Side-chain swaps in a nanobody against holo-[acyl-carrier-protein] synthase

The target was holo-[acyl-carrier-protein] synthase from unclassified Candidatus Melainabacteria.

Target sequence: MIENFFIGTDIECIKRFETIKPDDKFSEKVYTNIELEYCFKKQYPAQHLAVRFAAKEAIIKALSASGVLQVNYTDIEIRNDKNNIPTAKVNTNIMKSYKIKISLSHCEDKAIAFVLLEKVE

Starting nanobody, numbered sequentially along the chain: QVQLVESGGGLVQAGGSLRLSCAASGFTFLSLLNRWYRQAPGKEREWVAAIFPGGDLQYYADSVKGRFTISRDNAKNTVYLQMNSLKPEDTAVYYCNVRDSAGLSSNYHYWGQGTQVTVSA

Backbone model:
Amino acid sequence: MIENFFIGTDIECIKRFETIKPDDKFSEKVYTNIELEYCFKKQYPAQHLAVRFAAKEAIIKALSASGVLQVNYTDIEIRNDKNNIPTAKVNTNIMKSYKIKISLSHCEDKAIAFVLLEKVE
Amino acid sequence: QVQLVESGGGLVQAGGSLRLSCAASGFTFLSLLNRWYRQAPGKEREWVAAIFPGGDLQYYADSVKGRFTISRDNAKNTVYLQMNSLKPEDTAVYYCNVRDSAGLSSNYHYWGQGTQVTVSA
Repeated sequence: MIENFFIGTDIECIKRFETIKPDDKFSEKVYTNIELEYCFKKQYPAQHLAVRFAAKEAIIKALSASGVLQVNYTDIEIRNDKNNIPTAKVNTNIMKSYKIKISLSHCEDKAIAFVLLEKVE
Repeated sequence: QVQLVESGGGLVQAGGSLRLSCAASGFTFLSLLNRWYRQAPGKEREWVAAIFPGGDLQYYADSVKGRFTISRDNAKNTVYLQMNSLKPEDTAVYYCNVRDSAGLSSNYHYWGQGTQVTVSA
């Protein structure tokens, strides 16, 4: 039943995010209030910003592959659960027909996200 | 419907202090990013300060850092801007702003009508 699965991936240079401020137009376009608060409480926000951007890009790619278009970055919210495992919530009605899993990782200079999307209807 | 009402503006001598208040109705501040902006005559509106929903993370424009303090009282649904060591260049209309990032289609910003601050030499 592989036809019901869609994937997305994205890689980002962490250095691009080192100059990002919470009040920038980029930050307002891309991140939710909760994501900004989480990232900017960290000693080094850039890696957390980069991997969340990569996650959103990967999610948009997976949704596009499934035929879902016009998803804004702020419709997607990346959080950590009680075990510090990254999860994604997409605030659209279409998500009732999908299940989503994400995996995030980074090294010194790069952040990567992988998304598995399952259409369940 | 969200309404934001600023108060506490007025005329003050250079070196003086004022405390601005922004009271919200129709919403609670719990998940909202609160900001202060200002606009001097003939100039573009500029960001001054922000306080995140948790209440313990604040950001300031370089021009006011060390002189201004943003705070919030969630029980009173009110945000404050304490302005100390005021300078003539702080003369502006000060606006309260709330960012709601939970929307399905786009970020919403809510604005107050503004309160005038005039700092005389």

All structures and binding effects described here were computed predictions, not measurements.

The first candidate, L57F in the nanobody's CDR2, ranked better than the starting design and became the baseline. Leucine had rested against the target's F40, whereas phenylalanine reached both F40 and K41. A broad aromatic ring probably covered this helical surface more fully. Elsewhere, the nanobody's P53 met target I34 and its R99 gained a salt bridge to target E28, although its Y59 lost touch with F40.

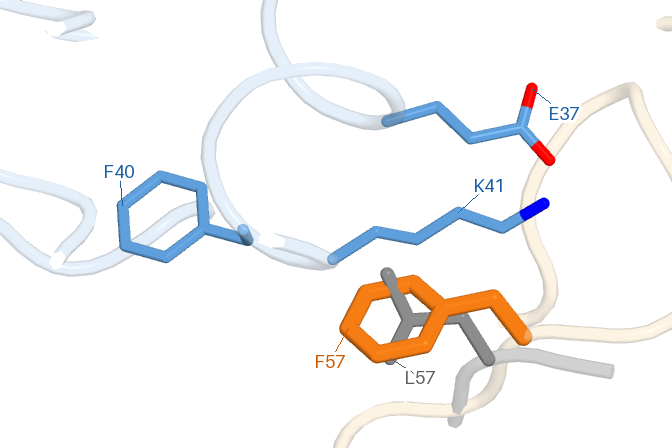
L57F beside target E37, F40 and K41, with the old side chain gray, the new one orange and target residues blue. In every panel, a dashed line is a polar contact in that particular model; only those that persist from model to model count as bonds in the text.

L33D/R99Y, spanning CDR1 and CDR3, ranked far worse and was dropped. The candidate could not be placed reliably on the target. In the baseline, L33 lay against target N33, while R99 paired with target E28 and hydrogen-bonded to N33 and the backbone of E28 and Y31. Tyrosine lacks arginine's charge, and aspartate is a poor substitute for a nonpolar contact, so either swap could have done the damage.

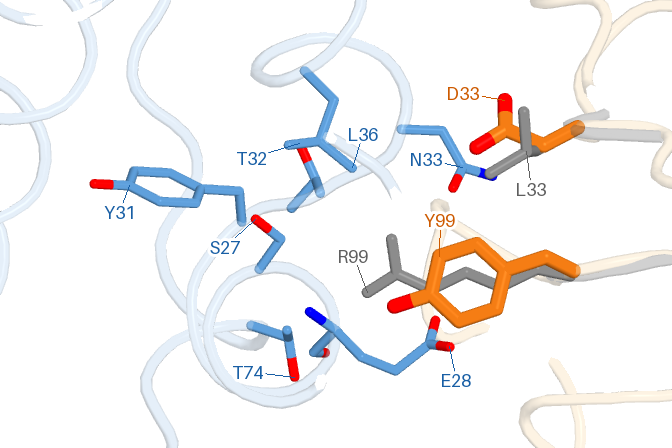
L33D/R99Y overlaid on the baseline pose near target E28, Y31 and N33.

R35P/S105T was also far inferior by the score, with an uncertain binding position. The nanobody's R35 had formed a salt bridge with target E28, whereas its S105 had no consistent partner. Proline removes the charge and can distort the backbone, making R35P the likelier cause, though it was not tested alone.

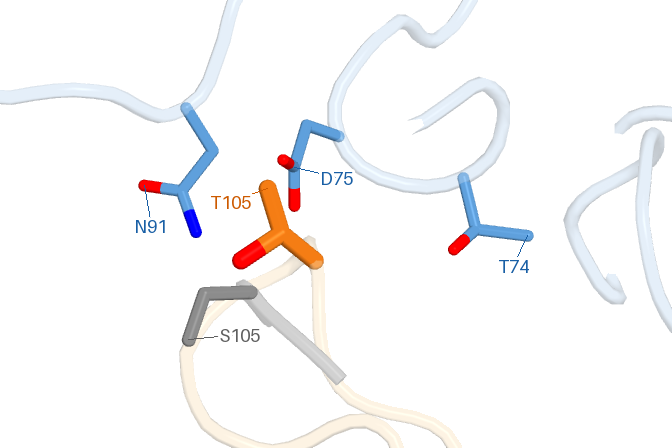
S105T overlaid on the baseline pose near target T74, D75 and N91.

With S101T/S106G in CDR3, the design ranked better, and both swaps were carried forward. Threonine kept serine's contact with target T32 and its hydrogen bond to the N33 backbone, while trading a further hydrogen bond for packing against N33. S106 had only brushed target D75, but glycine formed a backbone hydrogen bond to target T74. The added methyl group, a more flexible loop or both may have helped.

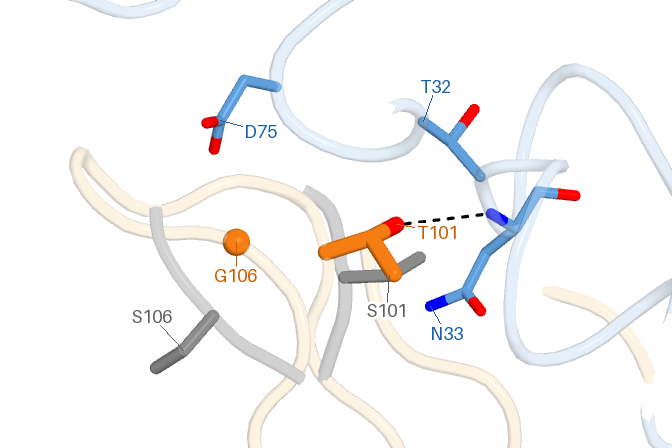
S101T/S106G beside target T32, N33 and D75.

The single CDR2 swap F52I ranked far worse than this baseline and left no dependable model of the complex. Phenylalanine had lain against the target's helix at L36 and E37. Isoleucine is also hydrophobic, but shorter and branched, which suggests that the site needed the ring's size and flat shape.

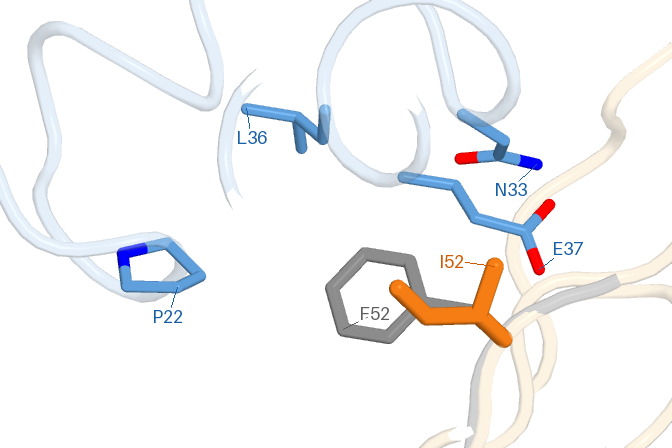
F52I overlaid on the baseline pose near target P22, L36 and E37.

S31Q/D56S/S105T/G106Y proved inferior by the score and was set aside. In CDR1, Q31 made a backbone hydrogen bond to target N33, which serine had only grazed, and reached target I34. S56 escaped aspartate's like-charge approach to target E37, but reduced the salt bridge with K41 to a hydrogen bond. T105 lost a faint contact with target D75, and Y106 leaned on target N72 instead of bonding to T74. The new contacts apparently did not repay the lost ones.

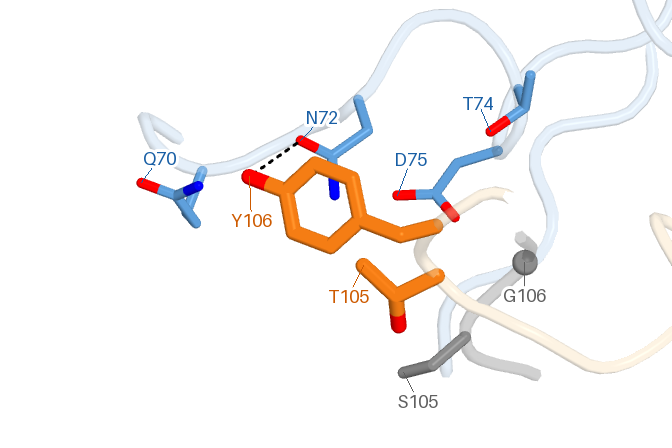
S105T/G106Y near target N72, T74 and D75, with the baseline overlaid on the new pose.

S105G/H109N, both in CDR3, ranked better and became the baseline. Asparagine preserved histidine's hydrogen bond to target E28. Glycine, like serine, only skimmed target D75, but also brushed N91, and the nanobody's neighboring L104 settled against target N91 and T92. Extra flexibility may have let the loop lie closer, although neither swap could be credited separately.

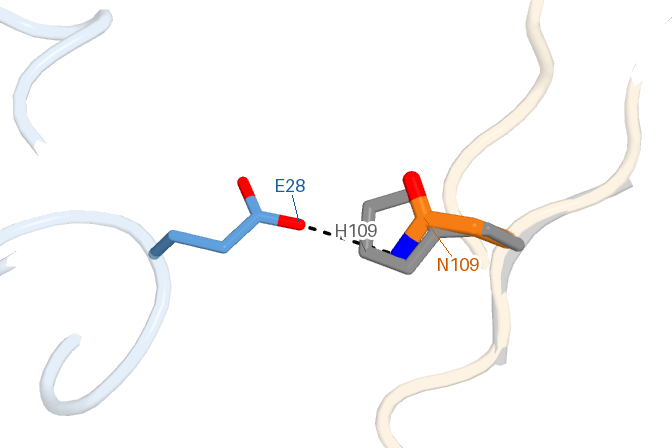
H109N beside target E28.

The CDR2 pair P53T/F57Y ranked worse, so the baseline stood. Tyrosine retained the ring's contacts with target F40 and K41 and added a hydrogen bond to the F40 backbone. Threonine, however, gave up proline's contacts with target N33, I34 and E37. That loss was the more plausible explanation, and the value of tyrosine alone remained unknown.

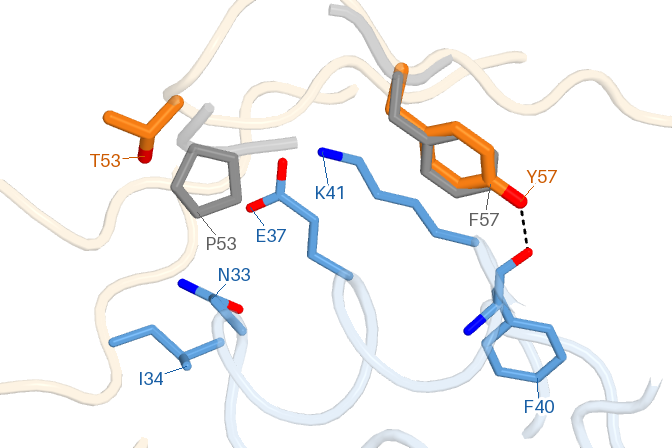
P53T/F57Y beside target N33, I34, E37, F40 and K41.

By the score, D56N/T101S was inferior and was not kept. Asparagine removed the negative charge near target E37, but lost the K41 salt bridge and found no lasting contact. Serine kept threonine's hydrogen bonds but no longer pressed against target N33. Elsewhere, the nanobody's G105 gained a backbone hydrogen bond to target D75, while its N107 stopped resting on T74. As with D56S, the result hinted that the salt bridge was worth the nearby repulsion, though other swaps clouded both comparisons.

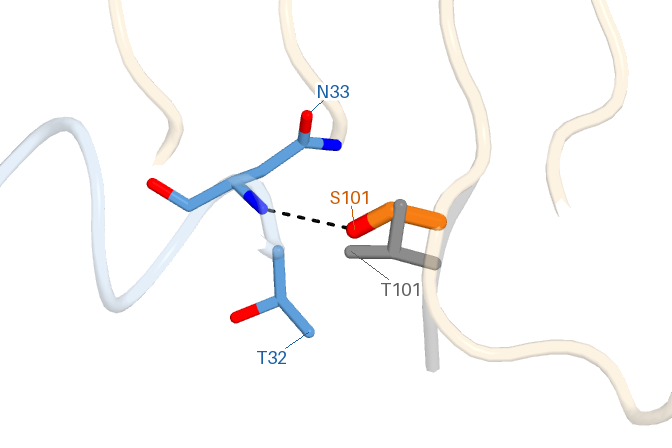
T101S beside target T32 and N33.

A102I in CDR3 ranked worse and was discarded. Alanine had lightly touched target N91, isoleucine made no persistent contact, and the nanobody's L104 lost its contact with target T92. The bulkier side chain may have shifted the loop without adding any useful surface.

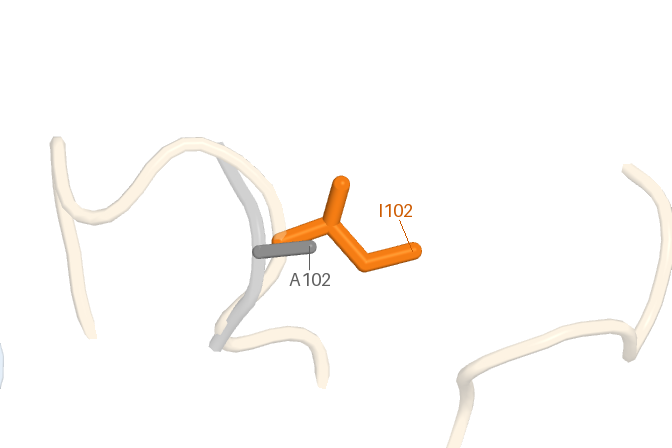
A102I, with no target residue close enough to be drawn.

S31G/D56L/Y59H/L104E came out far inferior by the score, and its position on the target was unresolved. In the baseline, S31 bonded through its backbone to target N33, D56 paired with target K41, Y59 lay against target P22, and L104 against target N91 and T92. Leucine could not keep the salt bridge, and glutamate brought negative charge toward a region containing target D75 and E77. Either could have hurt, as could the other swaps.

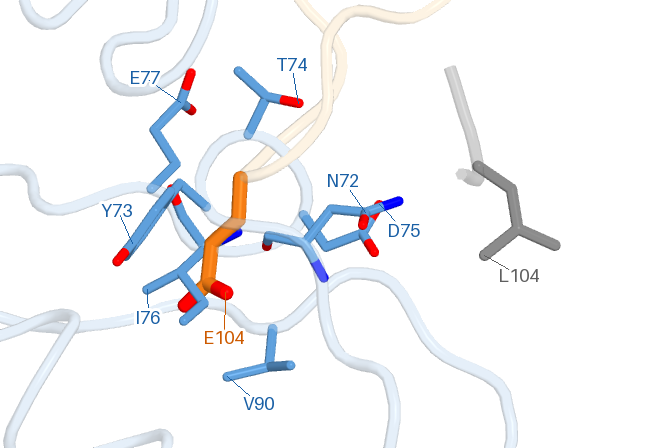
L104E overlaid on the baseline pose near target T74, D75 and E77.

R35K/F57M/T101I/G106A likewise ranked far worse, without a trustworthy binding arrangement. Lysine kept the charge of R35, but perhaps not its geometry toward target E28. Methionine removed the ring lying on target F40 and K41, isoleucine removed a hydroxyl that bonded to target N33, and alanine added bulk near target T74 and D75. Modest-looking swaps were costly together, and their separate shares were unclear.

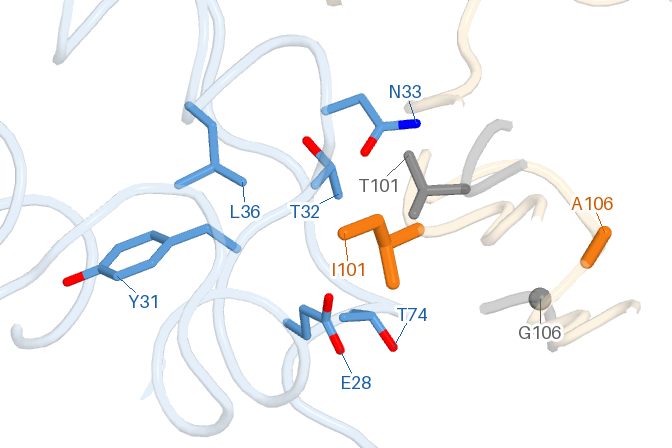
T101I/G106A near target T32, N33 and T74.

For P53N/N107L, the ranking was far worse and the modelled complex unreliable. The nanobody's P53 had fitted against target N33, I34 and E37, while its N107 had hydrogen-bonded to the target's E28 backbone and rested on T74. Asparagine lacks proline's rigid nonpolar ring, and leucine's side chain cannot form hydrogen bonds, but the pair did not reveal which mattered.

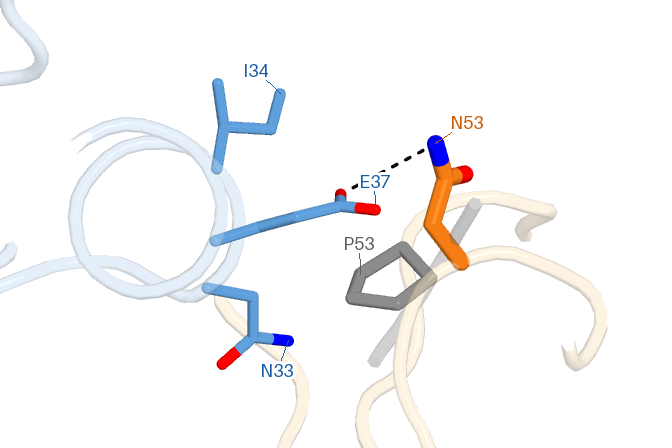
P53N beside target N33, I34 and E37.

A102S/L104P/N107A/Y108I, all in CDR3, was superior by the score and became the baseline. S102 grazed target N91 as alanine had, P104 kept leucine's contact with N91 but not T92, and position 108 had no regular partner before or after. A107 gave up the hydrogen bond to the target's E28 backbone and bonded through its own backbone to target T74, showing that asparagine was dispensable in this setting. The nanobody's G105 and G106 also gained backbone hydrogen bonds to target D75. A reshaped loop probably presented its backbone more effectively, though no single swap was isolated.

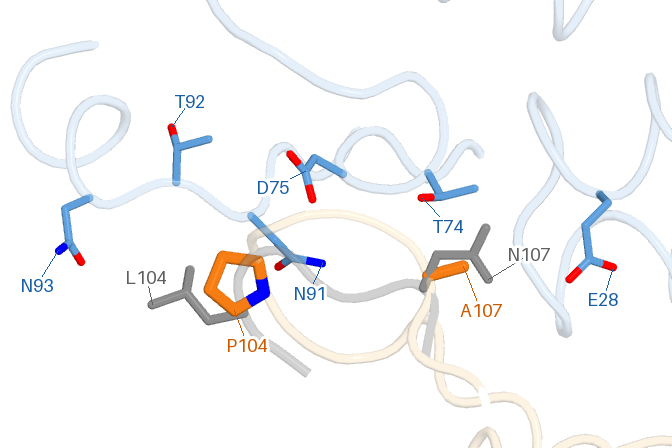
L104P/N107A near target E28, T74, D75 and N91.

L32S/F52K/R99Y/G103Q ranked far worse, and no convincing placement emerged. The nanobody's L32 had made only marginal contact with target N33, and its G103 with target D75 and N91. By contrast, F52 had covered target L36 and E37, and R99 had anchored the polar network around target E28. Losing these was the likeliest cause, consistent with the earlier F52I and L33D/R99Y candidates.

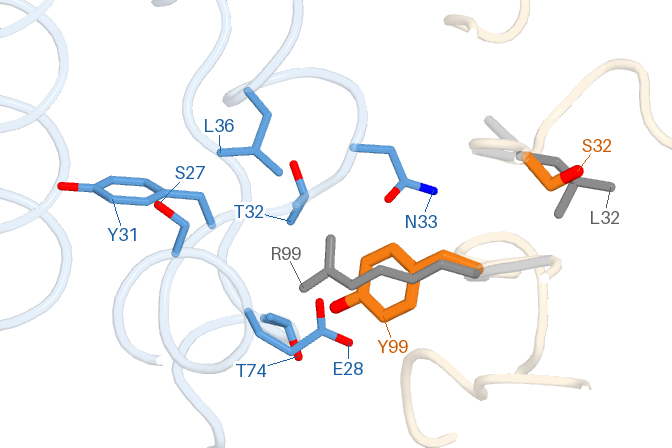
L32S/R99Y overlaid on the baseline pose near target E28, Y31 and N33.

P53L/P104L was inferior by the score and was not adopted. L53 kept proline's contacts with target N33 and I34 and added E37, but the nanobody's adjacent G54 lost its backbone hydrogen bond to E37. L104 touched target N91 just as proline had. One or both prolines may have mattered more for loop shape than for contact area.

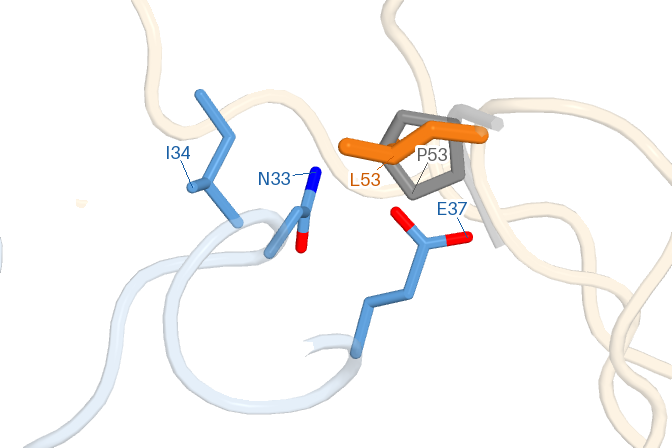
P53L beside target N33, I34 and E37.

The best design overall therefore carried L57F/S101T/A102S/L104P/S105G/S106G/N107A/Y108I/H109N. It ranked far better than the start, and its interface was predicted with confidence.

Final nanobody sequence: QVQLVESGGGLVQAGGSLRLSCAASGFTFLSLLNRWYRQAPGKEREWVAAIFPGGDFQYYADSVKGRFTISRDNAKNTVYLQMNSLKPEDTAVYYCNVRDTSGPGGAINYWGQGTQVTVSA

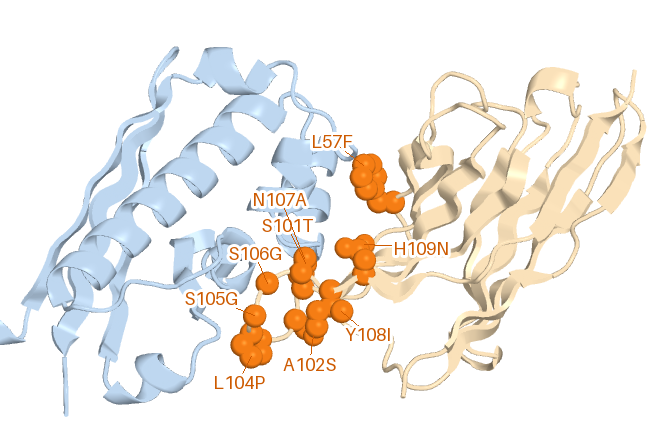
The final complex, with the target pale blue, the nanobody pale orange and side chains that differ from the start as orange spheres.

The predictions favored a binder that surrounded the target's E28 with positive charge and hydrogen-bond donors, supplied by R35, R99 and N109. R99 also bonded to target Y31 and N33, and the nanobody's S31, L33 and T101 completed the patch around N33. Along the target's helix from N33 to K41, the preference was for rings: F52 on L36 and E37, P53 on N33 and I34, and F57 on F40 and K41. Beside them, the nanobody's G54 bonded to E37 and its acidic D56 paired with K41, while its aromatic W47 and Y59 covered target P22 and D23. Near target T74 and D75, the predictions favored small residues at binder positions 105 to 107, bonding through their backbone, with P104 against target N91.

They argued against shrinking F52 to isoleucine or enlarging A102 to isoleucine, each tested alone. Every candidate that replaced R35, P53, D56 or R99 also ranked worse, as did those with larger residues at positions 105 to 107, but that evidence came from combined swaps and was less certain.